# Minibinder variants against a Sphingomonas lysozyme inhibitor domain protein

A helical phenylalanine, flanked by arginines, marked the binding site on the target, a C-type lysozyme inhibitor domain-containing protein from Sphingomonas. All structures and binding effects described here were computed rather than observed.

Target sequence: MIRLFIASLALAAVPASAQQPALTFETGKALPISPGAWSYSATPAGSEARYGNLLSIRCDRTSRTVIISRPGTPPAVLSIATSALTRAIPSTGRVAATDPLLDAIAFSRGRFLVWGGAGATLAIPSWPEAARSIEDCRI

Starting binder, 85 residues: QFDSNAEPREFILRELEEMAEKYKDQGPAGARYAKAARQVYDTYRAREDGDSAEVVEELAEEYEVLKSHVEYLERRIAEEAAAAQ

This is the structural model for those sequences.
Amino acid sequence: MIRLFIASLALAAVPASAQQPALTFETGKALPISPGAWSYSATPAGSEARYGNLLSIRCDRTSRTVIISRPGTPPAVLSIATSALTRAIPSTGRVAATDPLLDAIAFSRGRFLVWGGAGATLAIPSWPEAARSIEDCRI
Amino acid sequence: QFDSNAEPREFILRELEEMAEKYKDQGPAGARYAKAARQVYDTYRAREDGDSAEVVEELAEEYEVLKSHVEYLERRIAEEAAAAQ
């Protein structure tokens, strides 16, 4: 009679928002890396590094700015967390080519996080293609 | 893996110091990578708990990012040299 207790039907009913702590670089290390790969291409005005269909970091030498954008409808604010700093930037995603945020992205420990707008928080690996586009605007 | 954290810590710190010296004169990108390597070296050399497993793991993550960047820079330099006359 009784011994049947293996009910560990433990269900991991985990509601996404109830179990995510306030998002920081340290808490975001628990997020899975967003699926994708970096690619780099030259453009007439500079260059673009893209992480799959999830993020673009583009050098525009004409304006001497770097544009960080998610595909689709721009958010009101785009938020970025790195191992060195966390910043919210305007919906245009545009920052001066000398902005310290760009160095923080390039040299973030392992990954950086992006959120804001529709879609999941991104955890993006700190591979060199983003740094290459940033450097293209600092020549 | 090492049996204590002192050997991997010292290996990485030596690699960072060499990276900082090697790349400081390799154009604007090289100078930025060298500066970043020097900053990581100085930060982790100064840590009082530098041999702890957590700190050594943080240091290793910073090193791997920098290493990937300088290896990519070397490939770009080689590609540009091959494209020049």

In the starting model, binder residues Y33 and A36 (helix 2) and V65, L66 and H69 (helix 3) surrounded that phenylalanine, F107. The binder's E58, E61 and E62 met target R109, while its Y72 and R76 met target R132. Each mutant was made from the running best, initially this design.

1. Y to F at position 72, compared with the running best, was predicted to reduce affinity. The tyrosine had rested on target P128 and R132 and hydrogen-bonded to the arginine. The mutant could not be placed reliably, perhaps for want of the hydroxyl.

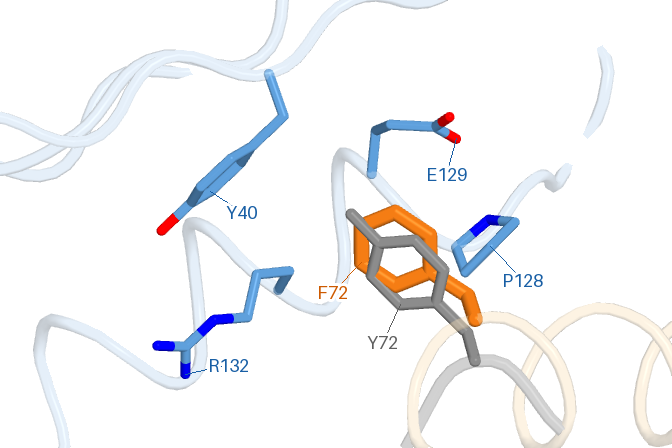
Y to F at position 72 near target Y40, P128, E129 and R132, with the old side chain gray, the new one orange and target residues blue. Each close-up shows one of several predicted models, with close polar atoms joined by dashes; the text follows the consensus of the predictions, so the two can differ.

2. H to F at position 69 made for a much worse predicted binder. The histidine had touched target F107 and P128 and hydrogen-bonded to the backbone of A106. A phenylalanine side chain cannot make that bond, which may explain why no dependable pose emerged.

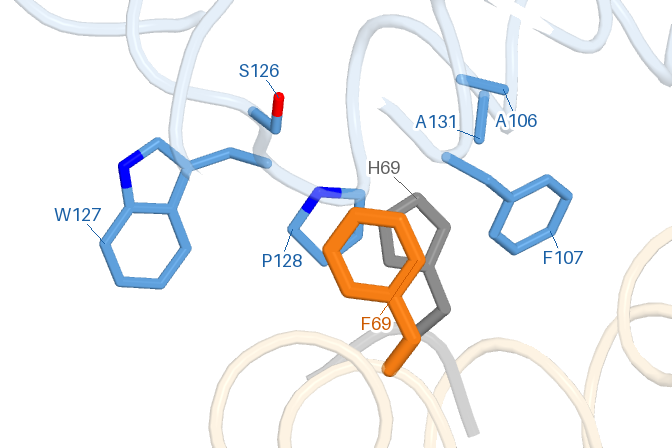
H to F at position 69, with target A106, F107 and P128.

3. Y to E at position 72 was a large predicted improvement and became the running best. Glutamate kept the contact with target P128 and replaced the hydrogen bond to R132 with a salt bridge, the likely source of the gain. Elsewhere, binder R32 reached target F107, while binder Y33 lost its packing and hydrogen bond with target E135.

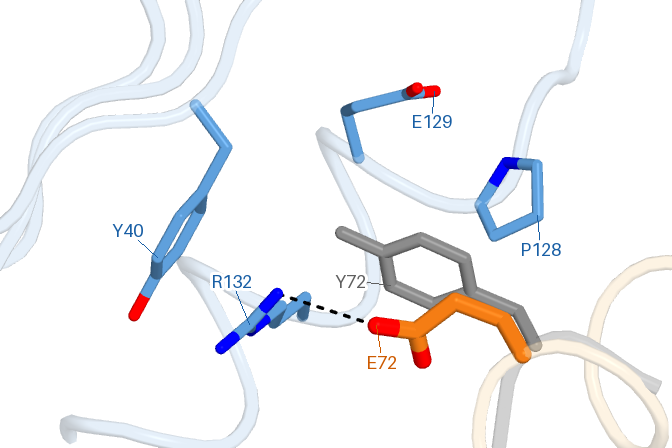
Y to E at position 72, with target Y40, P128, E129 and R132.

4. What V to K at position 65 did was sharply reduce predicted binding. Valine had sat against target F107 and S126, whereas the mutant had no trustworthy placement. A long, charged side chain probably suited this spot beside an aromatic ring poorly.

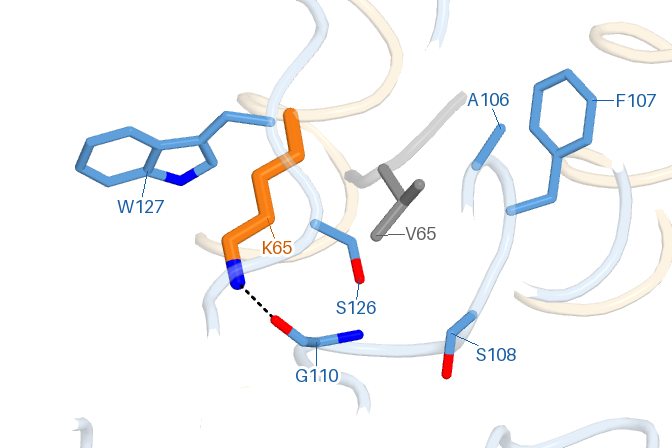
V to K at position 65, with target F107, S126 and their neighbours.

5. Versus the running best, H to Y at position 69 was predicted to bind far worse, and its pose was uncertain. Like phenylalanine, tyrosine brought a larger ring. Its hydroxyl presumably lay too far out to reproduce histidine's bond to the backbone of target A106.

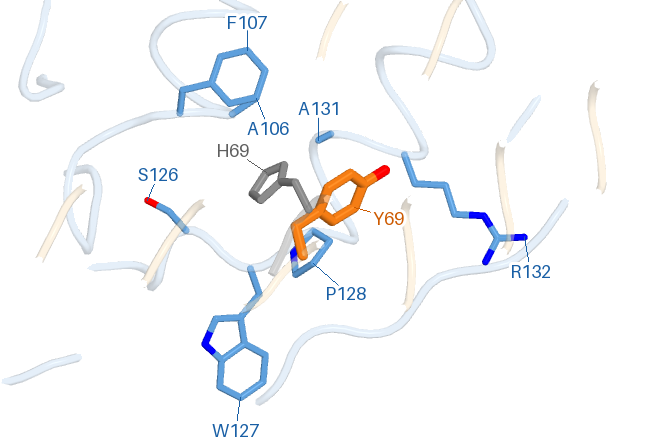
H to Y at position 69, overlaid on the earlier pose, with target A106, F107 and P128.

6. E to V at position 58 was expected to leave the binder holding the target much less tightly. Both side chains touched target R109, so the contacts did not explain the drop. Losing negative charge near the arginine, or valine's weaker preference for helices, may have contributed.

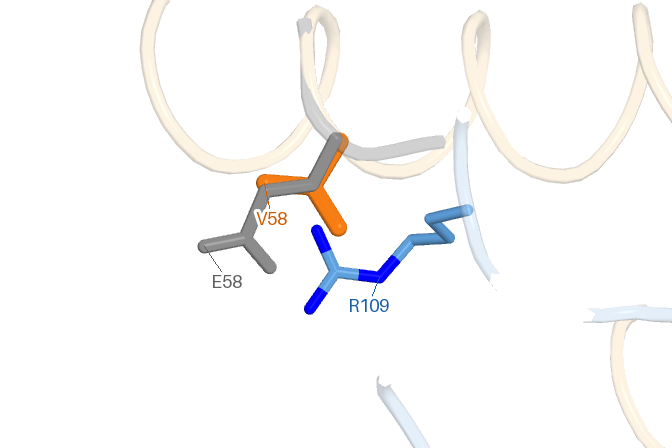
E to V at position 58, with target R109.

7. Y to F at position 33 was predicted to reduce affinity greatly, and the complex could not be modelled with confidence. In the running best, the tyrosine had simply leaned on target F107, with no hydrogen bond to the target. Its contacts left the apparent need for the hydroxyl unexplained.

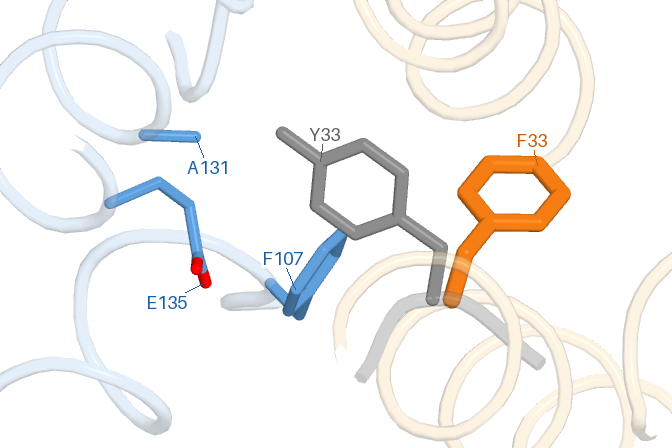
Y to F at position 33, with target F107, A131 and E135.

8. V to A at position 65 made for a far weaker computed binder, with no reliable pose. Alanine was probably too small to fill the space valine had occupied against target F107 and S126.

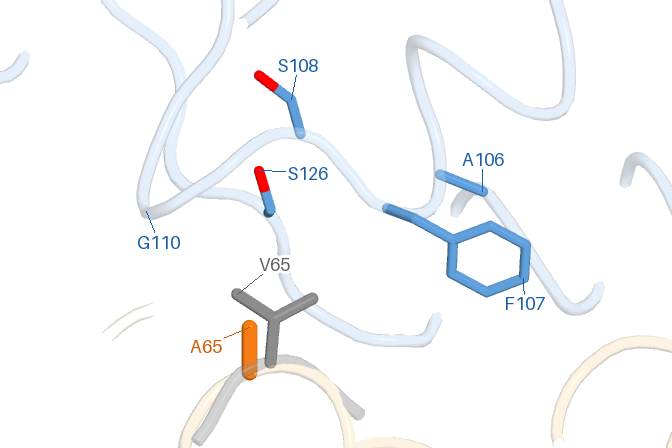
V to A at position 65, overlaid on the earlier pose, with target F107 and S126.

9. E to L at position 72 was a major predicted setback. Glutamate had touched target P128 and paired with R132, while the mutant's placement was unresolved. Leucine offered the arginine no polar partner, the likely shortcoming of phenylalanine here too.

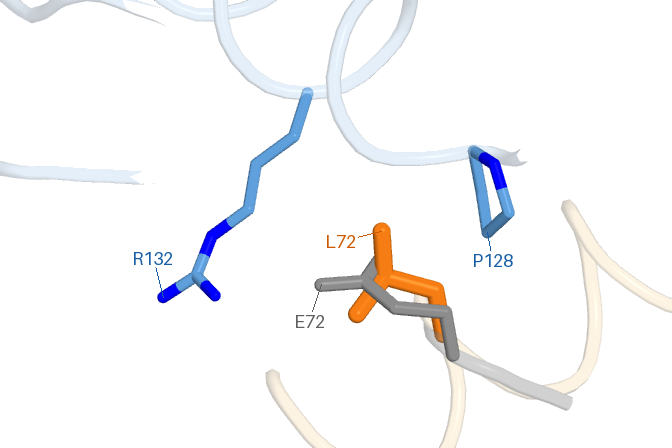
E to L at position 72, with target P128 and R132.

10. R to W at position 76 boosted predicted binding and was carried forward alongside E72. The old arginine had held a positive charge close to target R132, whereas tryptophan lay against both R132 and E135. Binder E79 also gained a salt bridge to target R132, and binder Y33 and S68 reached target A131 and W127, respectively. Relief of repulsion and the broad ring's packing may both have helped.

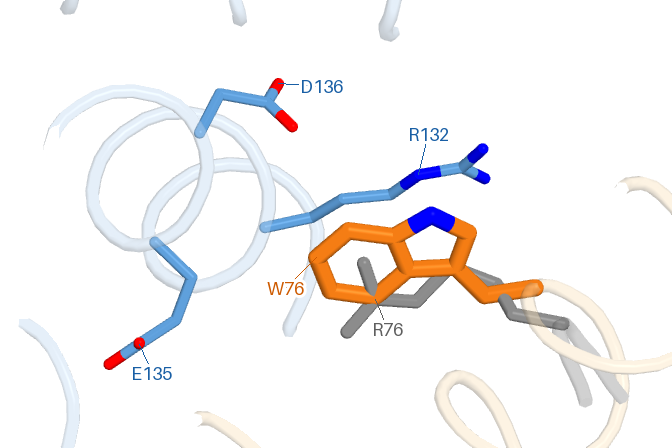
R to W at position 76, with target R132, E135 and D136.

11. Versus the new running best, S to T at position 68 bound far worse in the prediction. Serine had fitted against target W127 and P128, but threonine made no consistent contact. Binder H69 picked up target W127, while binder E72 lost its salt bridge to R132 and binder Y33 left A131. The extra methyl group may have shifted a close-fitting interface.

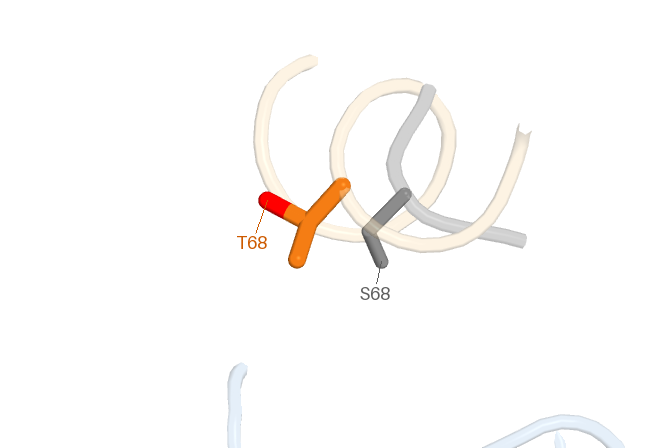
S to T at position 68, with the old binder overlaid on the new pose and no target residue near enough to draw.

12. V to A at position 65, now with binder W76 present, was expected to leave binding much weaker. Again no convincing pose emerged, suggesting that the gains further along helix 3 could not replace valine's packing on target F107 and S126.

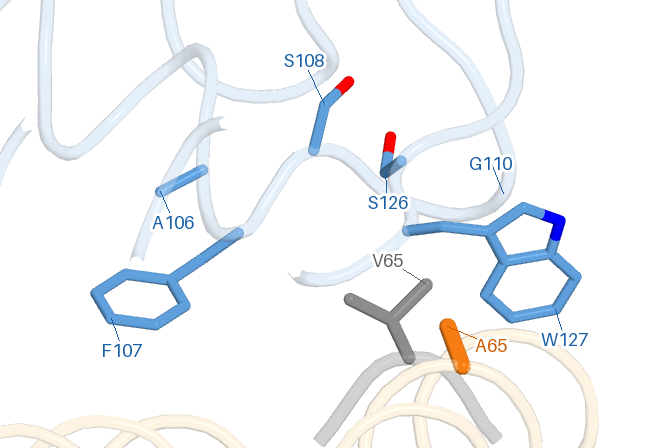
V to A at position 65, overlaid on the earlier pose, with target F107, S126 and W127.

13. A to G at position 36 was predicted to reduce affinity. Alanine had touched target F107, and glycine kept no lasting contact. Binder R32 also came off F107, and binder S68 off target W127. Removing the methyl group probably cost packing and may have loosened helix 2.

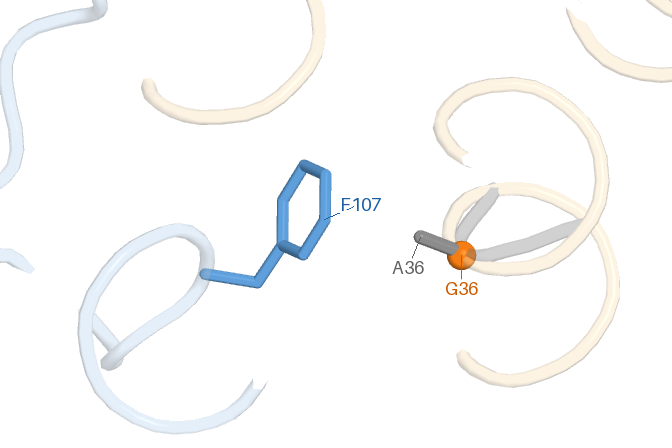
A to G at position 36, with target F107.

14. V to L at position 65 made for a much poorer predicted binder that could not be positioned with confidence. Leucine was hydrophobic too, so, taken with alanine and lysine, it suggested that the space beside target F107 and S126 called for valine's particular size and shape.

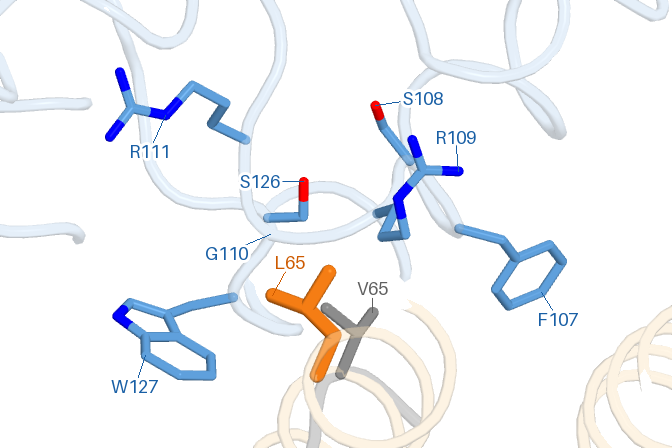
V to L at position 65, overlaid on the earlier pose, with target F107, R109 and S126.

15. E to P at position 72 was a severe predicted setback, with no dependable model of the complex. Proline removed the charge that had paired with target R132 and probably also distorted helix 3.

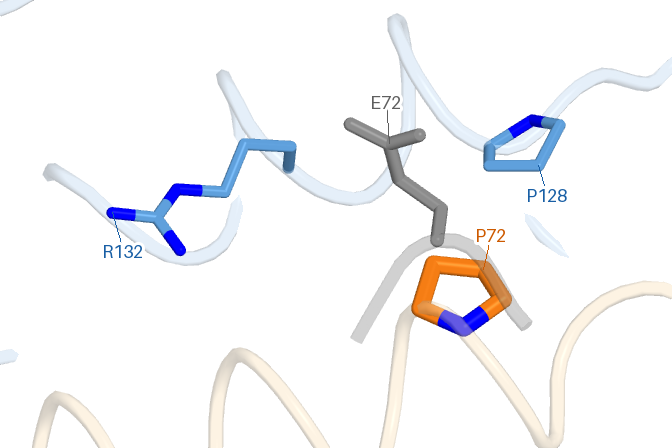
E to P at position 72, with target P128 and R132.

16. What R to W at position 32 did was cut predicted binding steeply. The arginine had touched target F107, E135 and the like-charged R138, forming a salt bridge with E135. Tryptophan lay instead on target A106, F107 and A131. Binder S68 lost target W127 and P128, and binder E72 gave up its bridge to R132 and neared the target's acidic E129. The bulky ring seemed to have shifted the interface at the expense of its charge pairs.

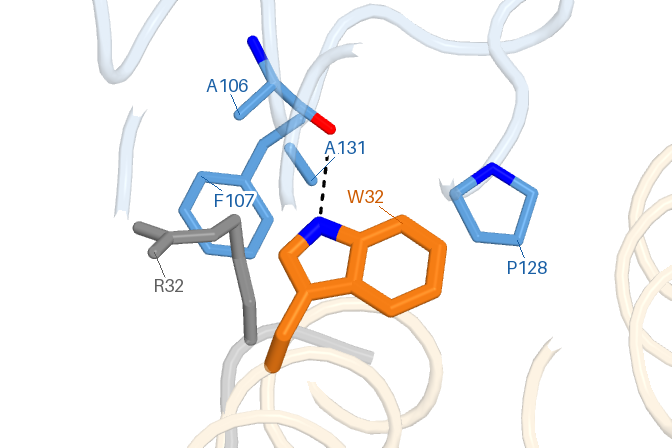
R to W at position 32, with the old binder overlaid on the new pose beside target A106, F107, P128 and A131.

The best design overall was mutant 10, which combined Y to E at position 72 with R to W at position 76. It was predicted to bind far better than the start, with a confidently modelled interface.

Final sequence: QFDSNAEPREFILRELEEMAEKYKDQGPAGARYAKAARQVYDTYRAREDGDSAEVVEELAEEYEVLKSHVEELERWIAEEAAAAQ

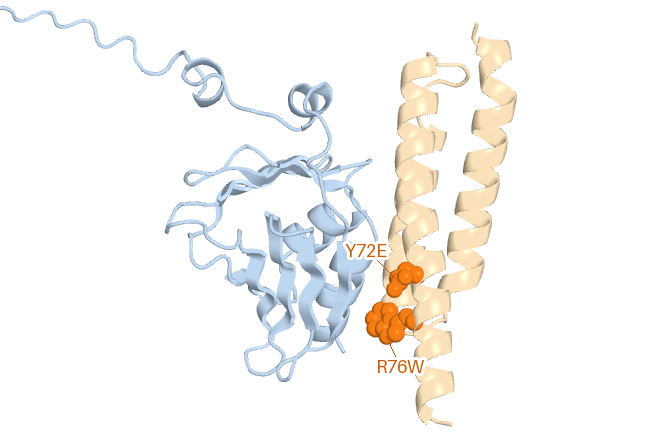
The final complex, with the target pale blue, the binder pale orange and side chains that differ from the start as orange spheres.

The predictions favored a close fit around target F107, supplied by binder R32, Y33, A36, V65, L66 and H69. Position 65 preferred valine to smaller, larger or charged side chains, and position 69 preferred histidine, with its bond to the target backbone. Even modest swaps at binder Y33, A36 and S68 were disfavored.

Around that core, the predictions favored complementary charge: binder glutamates at 58, 61 and 62 facing target R109, glutamates at 72 and 79 facing target R132, and arginine at 32 facing target E135. A neutral aromatic ring at 76 suited target R132 better than another arginine. Binder positions 61, 62, 66 and 79 were never varied, so their roles rested on modelled contacts alone. The swaps to avoid, by these predictions, were those that reshaped the side chains around F107, removed charge partners, or put glycine or proline into the contacting helices.